User: The target is the photosystem II reaction center Psb28 protein from Synechococcus sp.

Target sequence: MASIEFSPGIQEVPTQVRVLKSKTGNRGSAIFRFEDLKSDTQNILGMRMIDEEGELTTRNIRAKFLNGEFKALEVTYDMETEAEWDRFLRFMERFSAANQMGMA

Starting antibody Fv, numbered sequentially along each chain: VH: QVQLVQSGAEVKKPGASVKVSCKAFGYTFTDYYIHWVRQAPGQGLEWVGWINLDDGGTNYAQKFQGRVTMTRDTSISTAYMELSRLRSDDTAVYYCAREPLNRNYIDIWGQGTMVTVSS VL: DIQMTQSPSSVSASVGDRVTIACRASESVLIFLNWYQQRPGKAPQLLIYAVVNLHSGVPSRFSGSGSGTDFTLTINSLQPEDFATYYCQQSFIDPWTFGGGTKLEIK

A model of the two together, with the target as the first chain:
């Protein structure tokens, strides 16, 4: 079962995922946006992407505020090799399936 | 009330430039992308690129790199697409289109701007 | 770039018919697949986002299904206003790409 967690045991689903490919070959980034978090936004240190192959992690997290109120958490996962990209894609395929996204 | 209104039709000669405007009504600009999509007569839809309205960042389809510039003026809620060194195969309707609140889809399209490039 | 292939390119049908339109991506786009309707002379309009979600105001006779690379738009009990061109579009990886379109014509 694939999941995304900021706090252990609290599963999150992003409202958007954008993928940006580097002009310089194998580099890429995935940008996740979470607008309705279950986790406490204080003390978030990283994001874990968890599936049967293990964990992918990133600490590149920015909180976004409007007029002093929390709006979203934006998380960047950088990839520098084709192997990292392929591993990320397998996670995303499992994650979308685990959350029953796109199933009729 | 939410709508995108584009500038009027343009007729240009090969080698010229065109700048199409897209004014937003009924919503605020923050945290949006404006996509530009074109449609040659009788043909399908072709993505040109996007502009991030917050920071002005852009990404263009490779075939337009070096010929297209997307900008915005947040004070008047207007996005722009400029295409230079026009050729006859740039003749198309050009649409601006909004991606709402990071949702990975386009919900609002402008009415389109016909750009005709003829000798 | 991810190529999107639609089939058929056109279909003739009668009011009341059930129509299915296929869309195939050259690589997995997960669930980031949208459908647009374009009536003659008009801008496209969103029908379905994220494979299955009907946009506000879209009649329930429209439905979507699929995942990964293979997707389907279904129109049950065709109405006169449904005669249009339909496009699938992936929003997973830039550049965003559209299918070639499927023109639905009255028989």

Every structure and binding outcome here is predicted rather than measured.

Is it true that VH W50E would leave binding unaffected?

Reply: No, predicted binding drops. In CDR-H2, W50 only grazes target R18 and L20, yet with glutamate there the antibody has no reliable placement. Such light contacts don't readily explain the loss, though the large ring may help shape the binding surface.

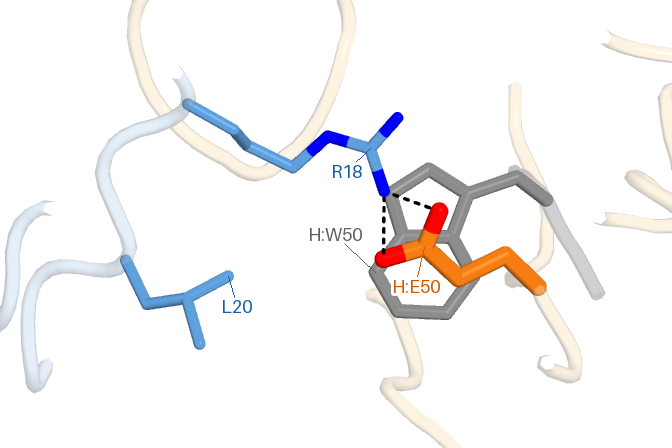
VH W50E beside target R18 and L20, with the old side chain gray, the new one orange and target residues blue. Each close-up shows one of several predicted models, with close polar atoms joined by dashes; the text goes by what most predictions agree on, which may be fewer bonds.

User: What's the binding outcome of VH N104L?

Reply: A predicted reduction. This CDR-H3 asparagine hydrogen-bonds to the backbone of target V17. Leucine's side chain cannot do that, which may be why the variant finds no convincing pose.

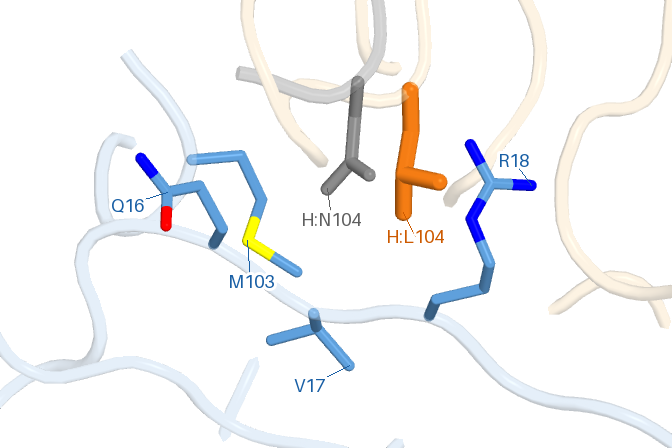
VH N104L with target Q16, V17, R18 and M103.

User: Could VH Y33E, VL L30Y and VL V51N together give a tighter hold?

Reply: No, the modelled hold is looser. In the parent sequence, VH Y33 in CDR-H1 rests against target R18, VL L30 in CDR-L1 lies against target M92 and E93, and VL V51 in CDR-L2 makes no lasting contact. The variant's placement is uncertain, and no single swap can be blamed.

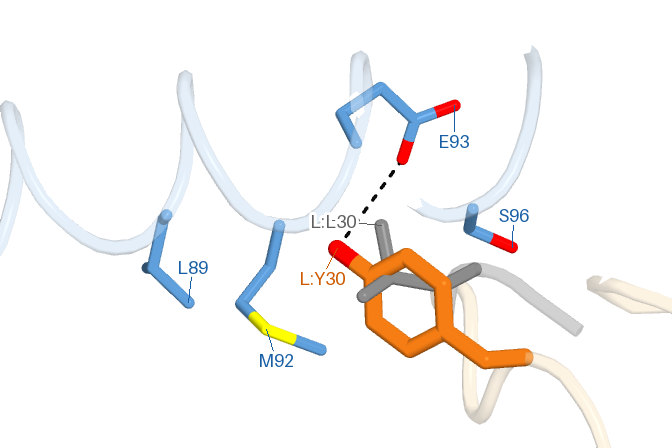
VL L30Y with target L89, M92, E93 and S96.

User: Would VH L101Y leave binding unaffected?

Reply: Yes, predicted binding is essentially unaffected. The CDR-H3 leucine has no consistent partner, whereas tyrosine leans on target R33, and VH R103 gains a salt bridge to target E35. These additions bring no clear benefit, so the starting design remains the parent sequence.

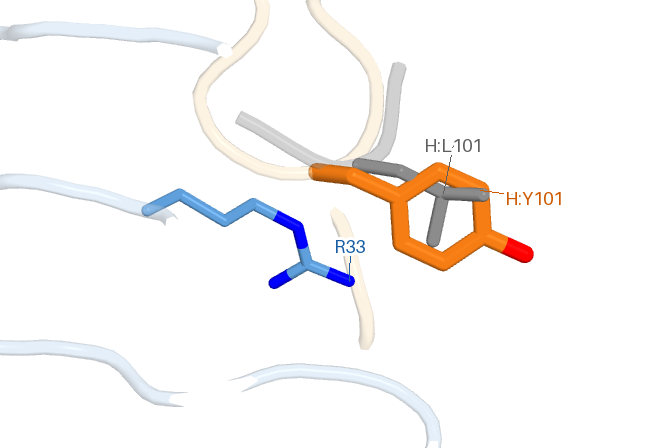
VH L101Y near target R33, with the old binder overlaid on the new pose.

User: What comes of VH Y33N?

Reply: A reduction in computed binding, with no dependable pose. Both asparagine here and the earlier glutamate remove the ring lying against target R18, suggesting that this arginine favors a broad aromatic neighbor.

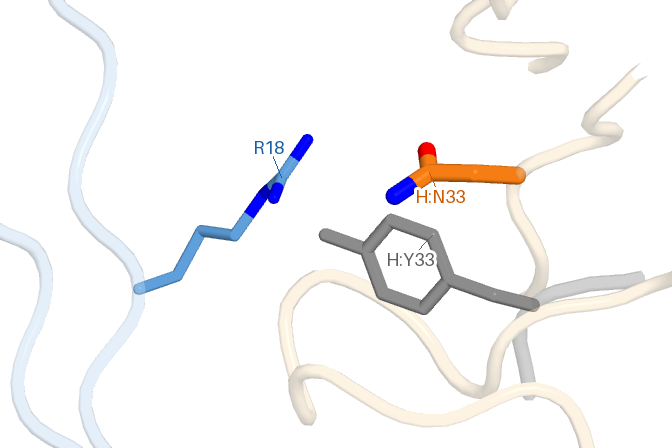
VH Y33N beside target R18.

User: Could VL D94N tighten the hold?

Reply: No, a looser hold is expected. This CDR-L3 aspartate forms a salt bridge with target R18. Asparagine has a similar shape but no charge, and the variant cannot be placed with confidence, so the charge probably matters.

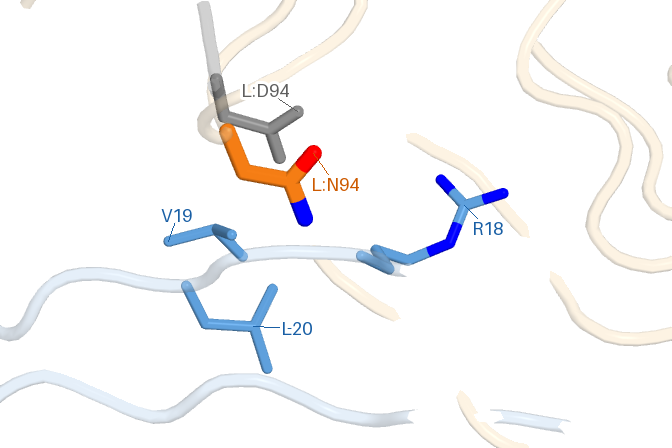
VL D94N with target R18, V19 and L20.

User: Is it true that combining VH D54E, VH L101T and VL I31N would leave binding unaffected?

Reply: No, predicted binding rises sharply, and this becomes the parent sequence. In CDR-H2, D54 has no stable contact, but the longer glutamate forms salt bridges with target R33 and K71, despite sitting near the like-charged target E74. VH T101, unlike the leucine, rests against target R33 and makes backbone hydrogen bonds with it and target Q16. In CDR-L1, I31 lies against target M101 and G102, while asparagine merely brushes target S96.

The pose also shifts. VH W50 settles against target R18, VH P100 gains a backbone hydrogen bond to target Q16, and VH N102 hydrogen-bonds to target E35, while VL D94 loses its salt bridge. The new charge pairing plausibly helps, but no swap can be credited alone.

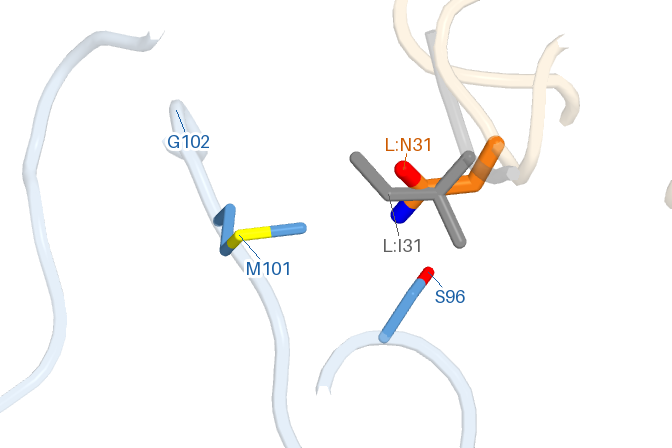
VL I31N with target S96, M101 and G102.

User: What's the binding outcome of VL L30R?

Reply: A large predicted reduction. Leucine sits against M92, E93 and S96 on a target helix, and the arginine variant has no trustworthy pose. Although arginine could in principle pair with target E93, the site seems to prefer compact nonpolar packing.

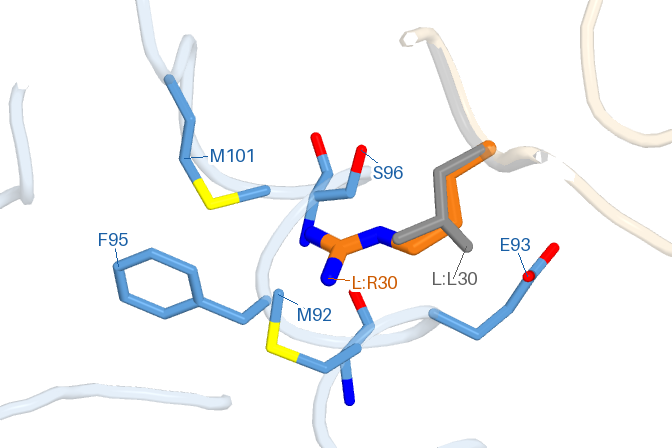
VL L30R overlaid on the earlier design's pose, with target M92, E93, F95, S96 and M101.

User: Could VH D55G give a tighter hold?

Reply: No, the computed hold is far looser, and no clear pose emerges. Glycine removes the CDR-H2 aspartate's salt bridge with target K64 and may also make the loop too flexible.

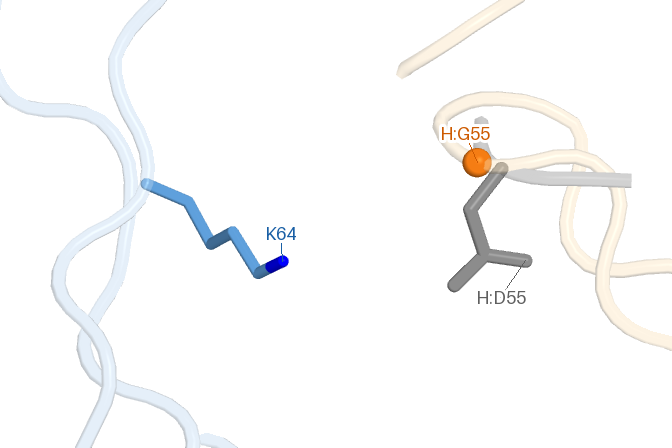
VH D55G beside target K64.

User: Would binding be unaffected by VH T101I?

Reply: No, it is predicted to drop. Isoleucine keeps the packing against target R33 and the backbone hydrogen bond to target Q16, but loses the one to R33. VH P100 also loses its bond to target Q16, and VL F32 comes away from target V17. Small, polar threonine may seat the loop better.

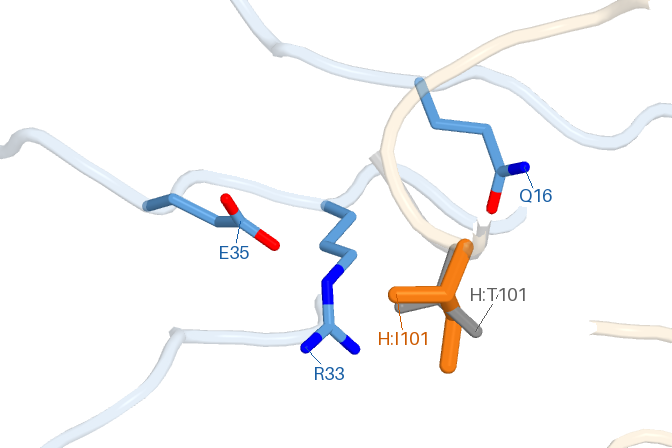
VH T101I with target Q16, R33 and E35.

User: What's the outcome of VL D94M?

Reply: A reduction in modelled binding. Aspartate at this stage touches target L20 and shares a backbone-to-backbone hydrogen bond with target V19. Methionine keeps both and adds packing against target R18.

Elsewhere, hydrogen bonds appear from VH Y33 to target Q16, VH T101 to target E35, and VL F92 to target V19. Meanwhile, VH T101 loses its backbone bond to target Q16, and VL F92 leaves target M92. This mixed exchange doesn't clearly explain the decline.

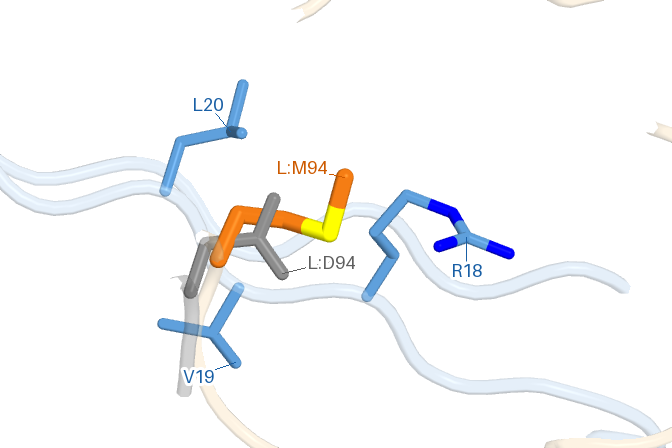
VL D94M with target R18, V19 and L20.

User: Could VH P100L, VH N104S and VL N31R together tighten the hold?

Reply: No, a much looser hold is predicted. In CDR-H3, P100's backbone hydrogen bond to target Q16 gives way to a faint touch from leucine. VH S104 hydrogen-bonds to target Q16 but lacks asparagine's bond to the target V17 backbone. VL R31 reaches target M101, G102 and M103, where asparagine only skims target S96, and VH E54 is no longer close to target E74. The lost backbone bonds may outweigh these apparent gains, though the swaps' effects can't be separated.

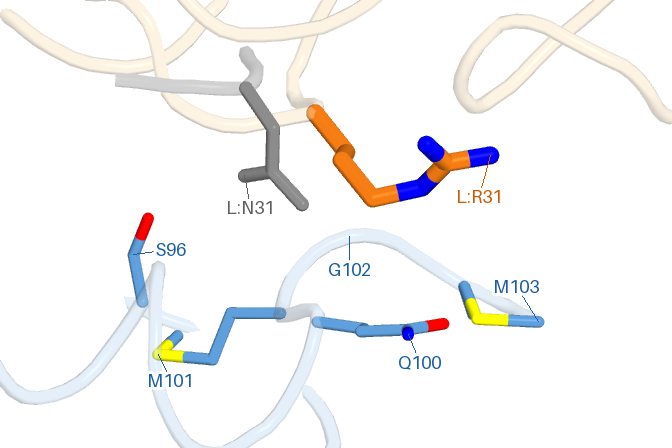
VL N31R with target S96, Q100, M101, G102 and M103.

User: Is it true that VH E99Q would leave binding unaffected?

Reply: No, predicted binding rises, and the swap joins the parent sequence. The CDR-H3 glutamate has a hydrogen bond to target Q16 and a salt bridge with target R18, whereas glutamine simply hydrogen-bonds to R18. VH Y33 now hydrogen-bonds to that arginine too, VL D94 regains its salt bridge with it, and VL D1 pairs with target K23. VH P100, T101 and R103 lose backbone bonds to target Q16. Removing the charge may let target R18 find a better arrangement of partners.

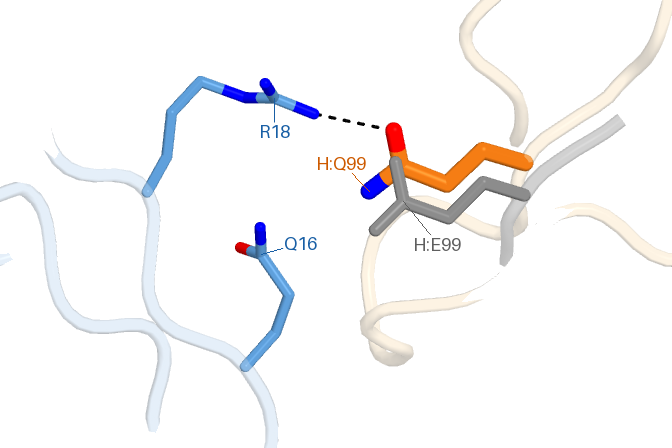
VH E99Q with target Q16 and R18.

User: What's the binding outcome of VL F92W?

Reply: A predicted improvement, which is carried into the parent sequence. The CDR-L3 phenylalanine contacts target V19, L89 and M92. Tryptophan keeps target V19 and M92 and trades L89 for V17 and F88. Its larger ring probably fills this hydrophobic patch between strand and helix more fully.

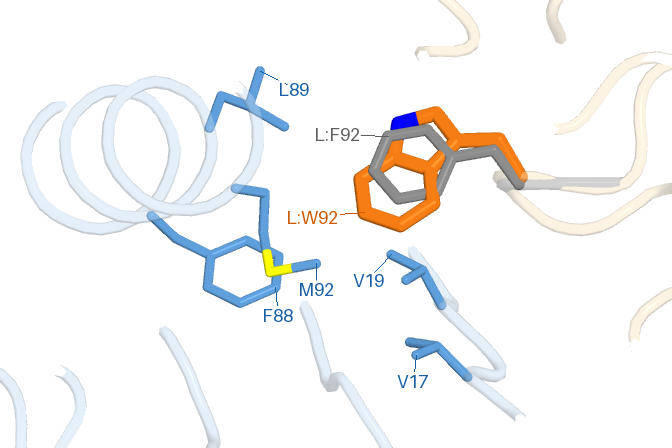
VL F92W with target V17, V19, F88, L89 and M92.

User: Could VH R103Y give a tighter hold?

Reply: No, the expected hold is far looser. The CDR-H3 arginine rests against target A104, while tyrosine instead makes a backbone hydrogen bond to target Q16. VH N104 also bonds to target Q16 and VH N59 meets target L20, but VL L30 loses target S96 and VL W92 loses target F88. Poorer VL packing on the helix may contribute to the decline.

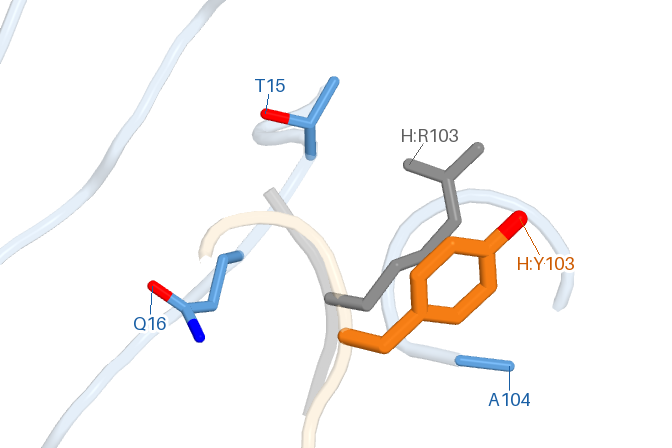
VH R103Y with target T15, Q16 and A104.

User: Which design comes out best overall?

Reply: The one carrying VH D54E, E99Q and L101T with VL I31N and F92W. It is predicted to bind far better than the starting design, and its interface is modelled with confidence.

Final sequence: VH: QVQLVQSGAEVKKPGASVKVSCKAFGYTFTDYYIHWVRQAPGQGLEWVGWINLEDGGTNYAQKFQGRVTMTRDTSISTAYMELSRLRSDDTAVYYCARQPTNRNYIDIWGQGTMVTVSS VL: DIQMTQSPSSVSASVGDRVTIACRASESVLNFLNWYQQRPGKAPQLLIYAVVNLHSGVPSRFSGSGSGTDFTLTINSLQPEDFATYYCQQSWIDPWTFGGGTKLEIK

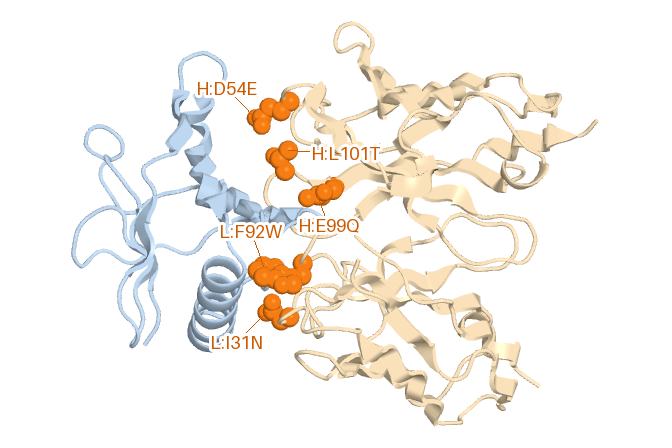
The whole final complex, with the target pale blue, the binder pale orange and side chains that differ from the start as orange spheres.

User: What does this target want from a binder?

Reply: The predictions favor surrounding target R18 with aromatic rings at VH Y33, VH W50 and VL W96, a neutral hydrogen-bonding partner at VH Q99, and an aspartate at VL D94. They also favor acidic VH D31, E54 and D55 facing the basic patch of target R33, K64 and K71.

The target's hydrophobic face appears to suit a large ring at VL W92, with aliphatic VL L30 and I93 against the helix. In CDR-H3, the favored choices are a small polar T101 beside target R33, N102 bonding to target E35, R103 against target A104, and N104 bonding to the target V17 backbone.

The predictions argue against removing the rings at VH 33 and 50, the acids at VH 55 and VL 94, or the amide at VH 104. They also disfavor arginine at VL 30, isoleucine at VH 101 and tyrosine at VH 103. Added contacts alone do not ensure better predicted binding, so weigh each against what it displaces.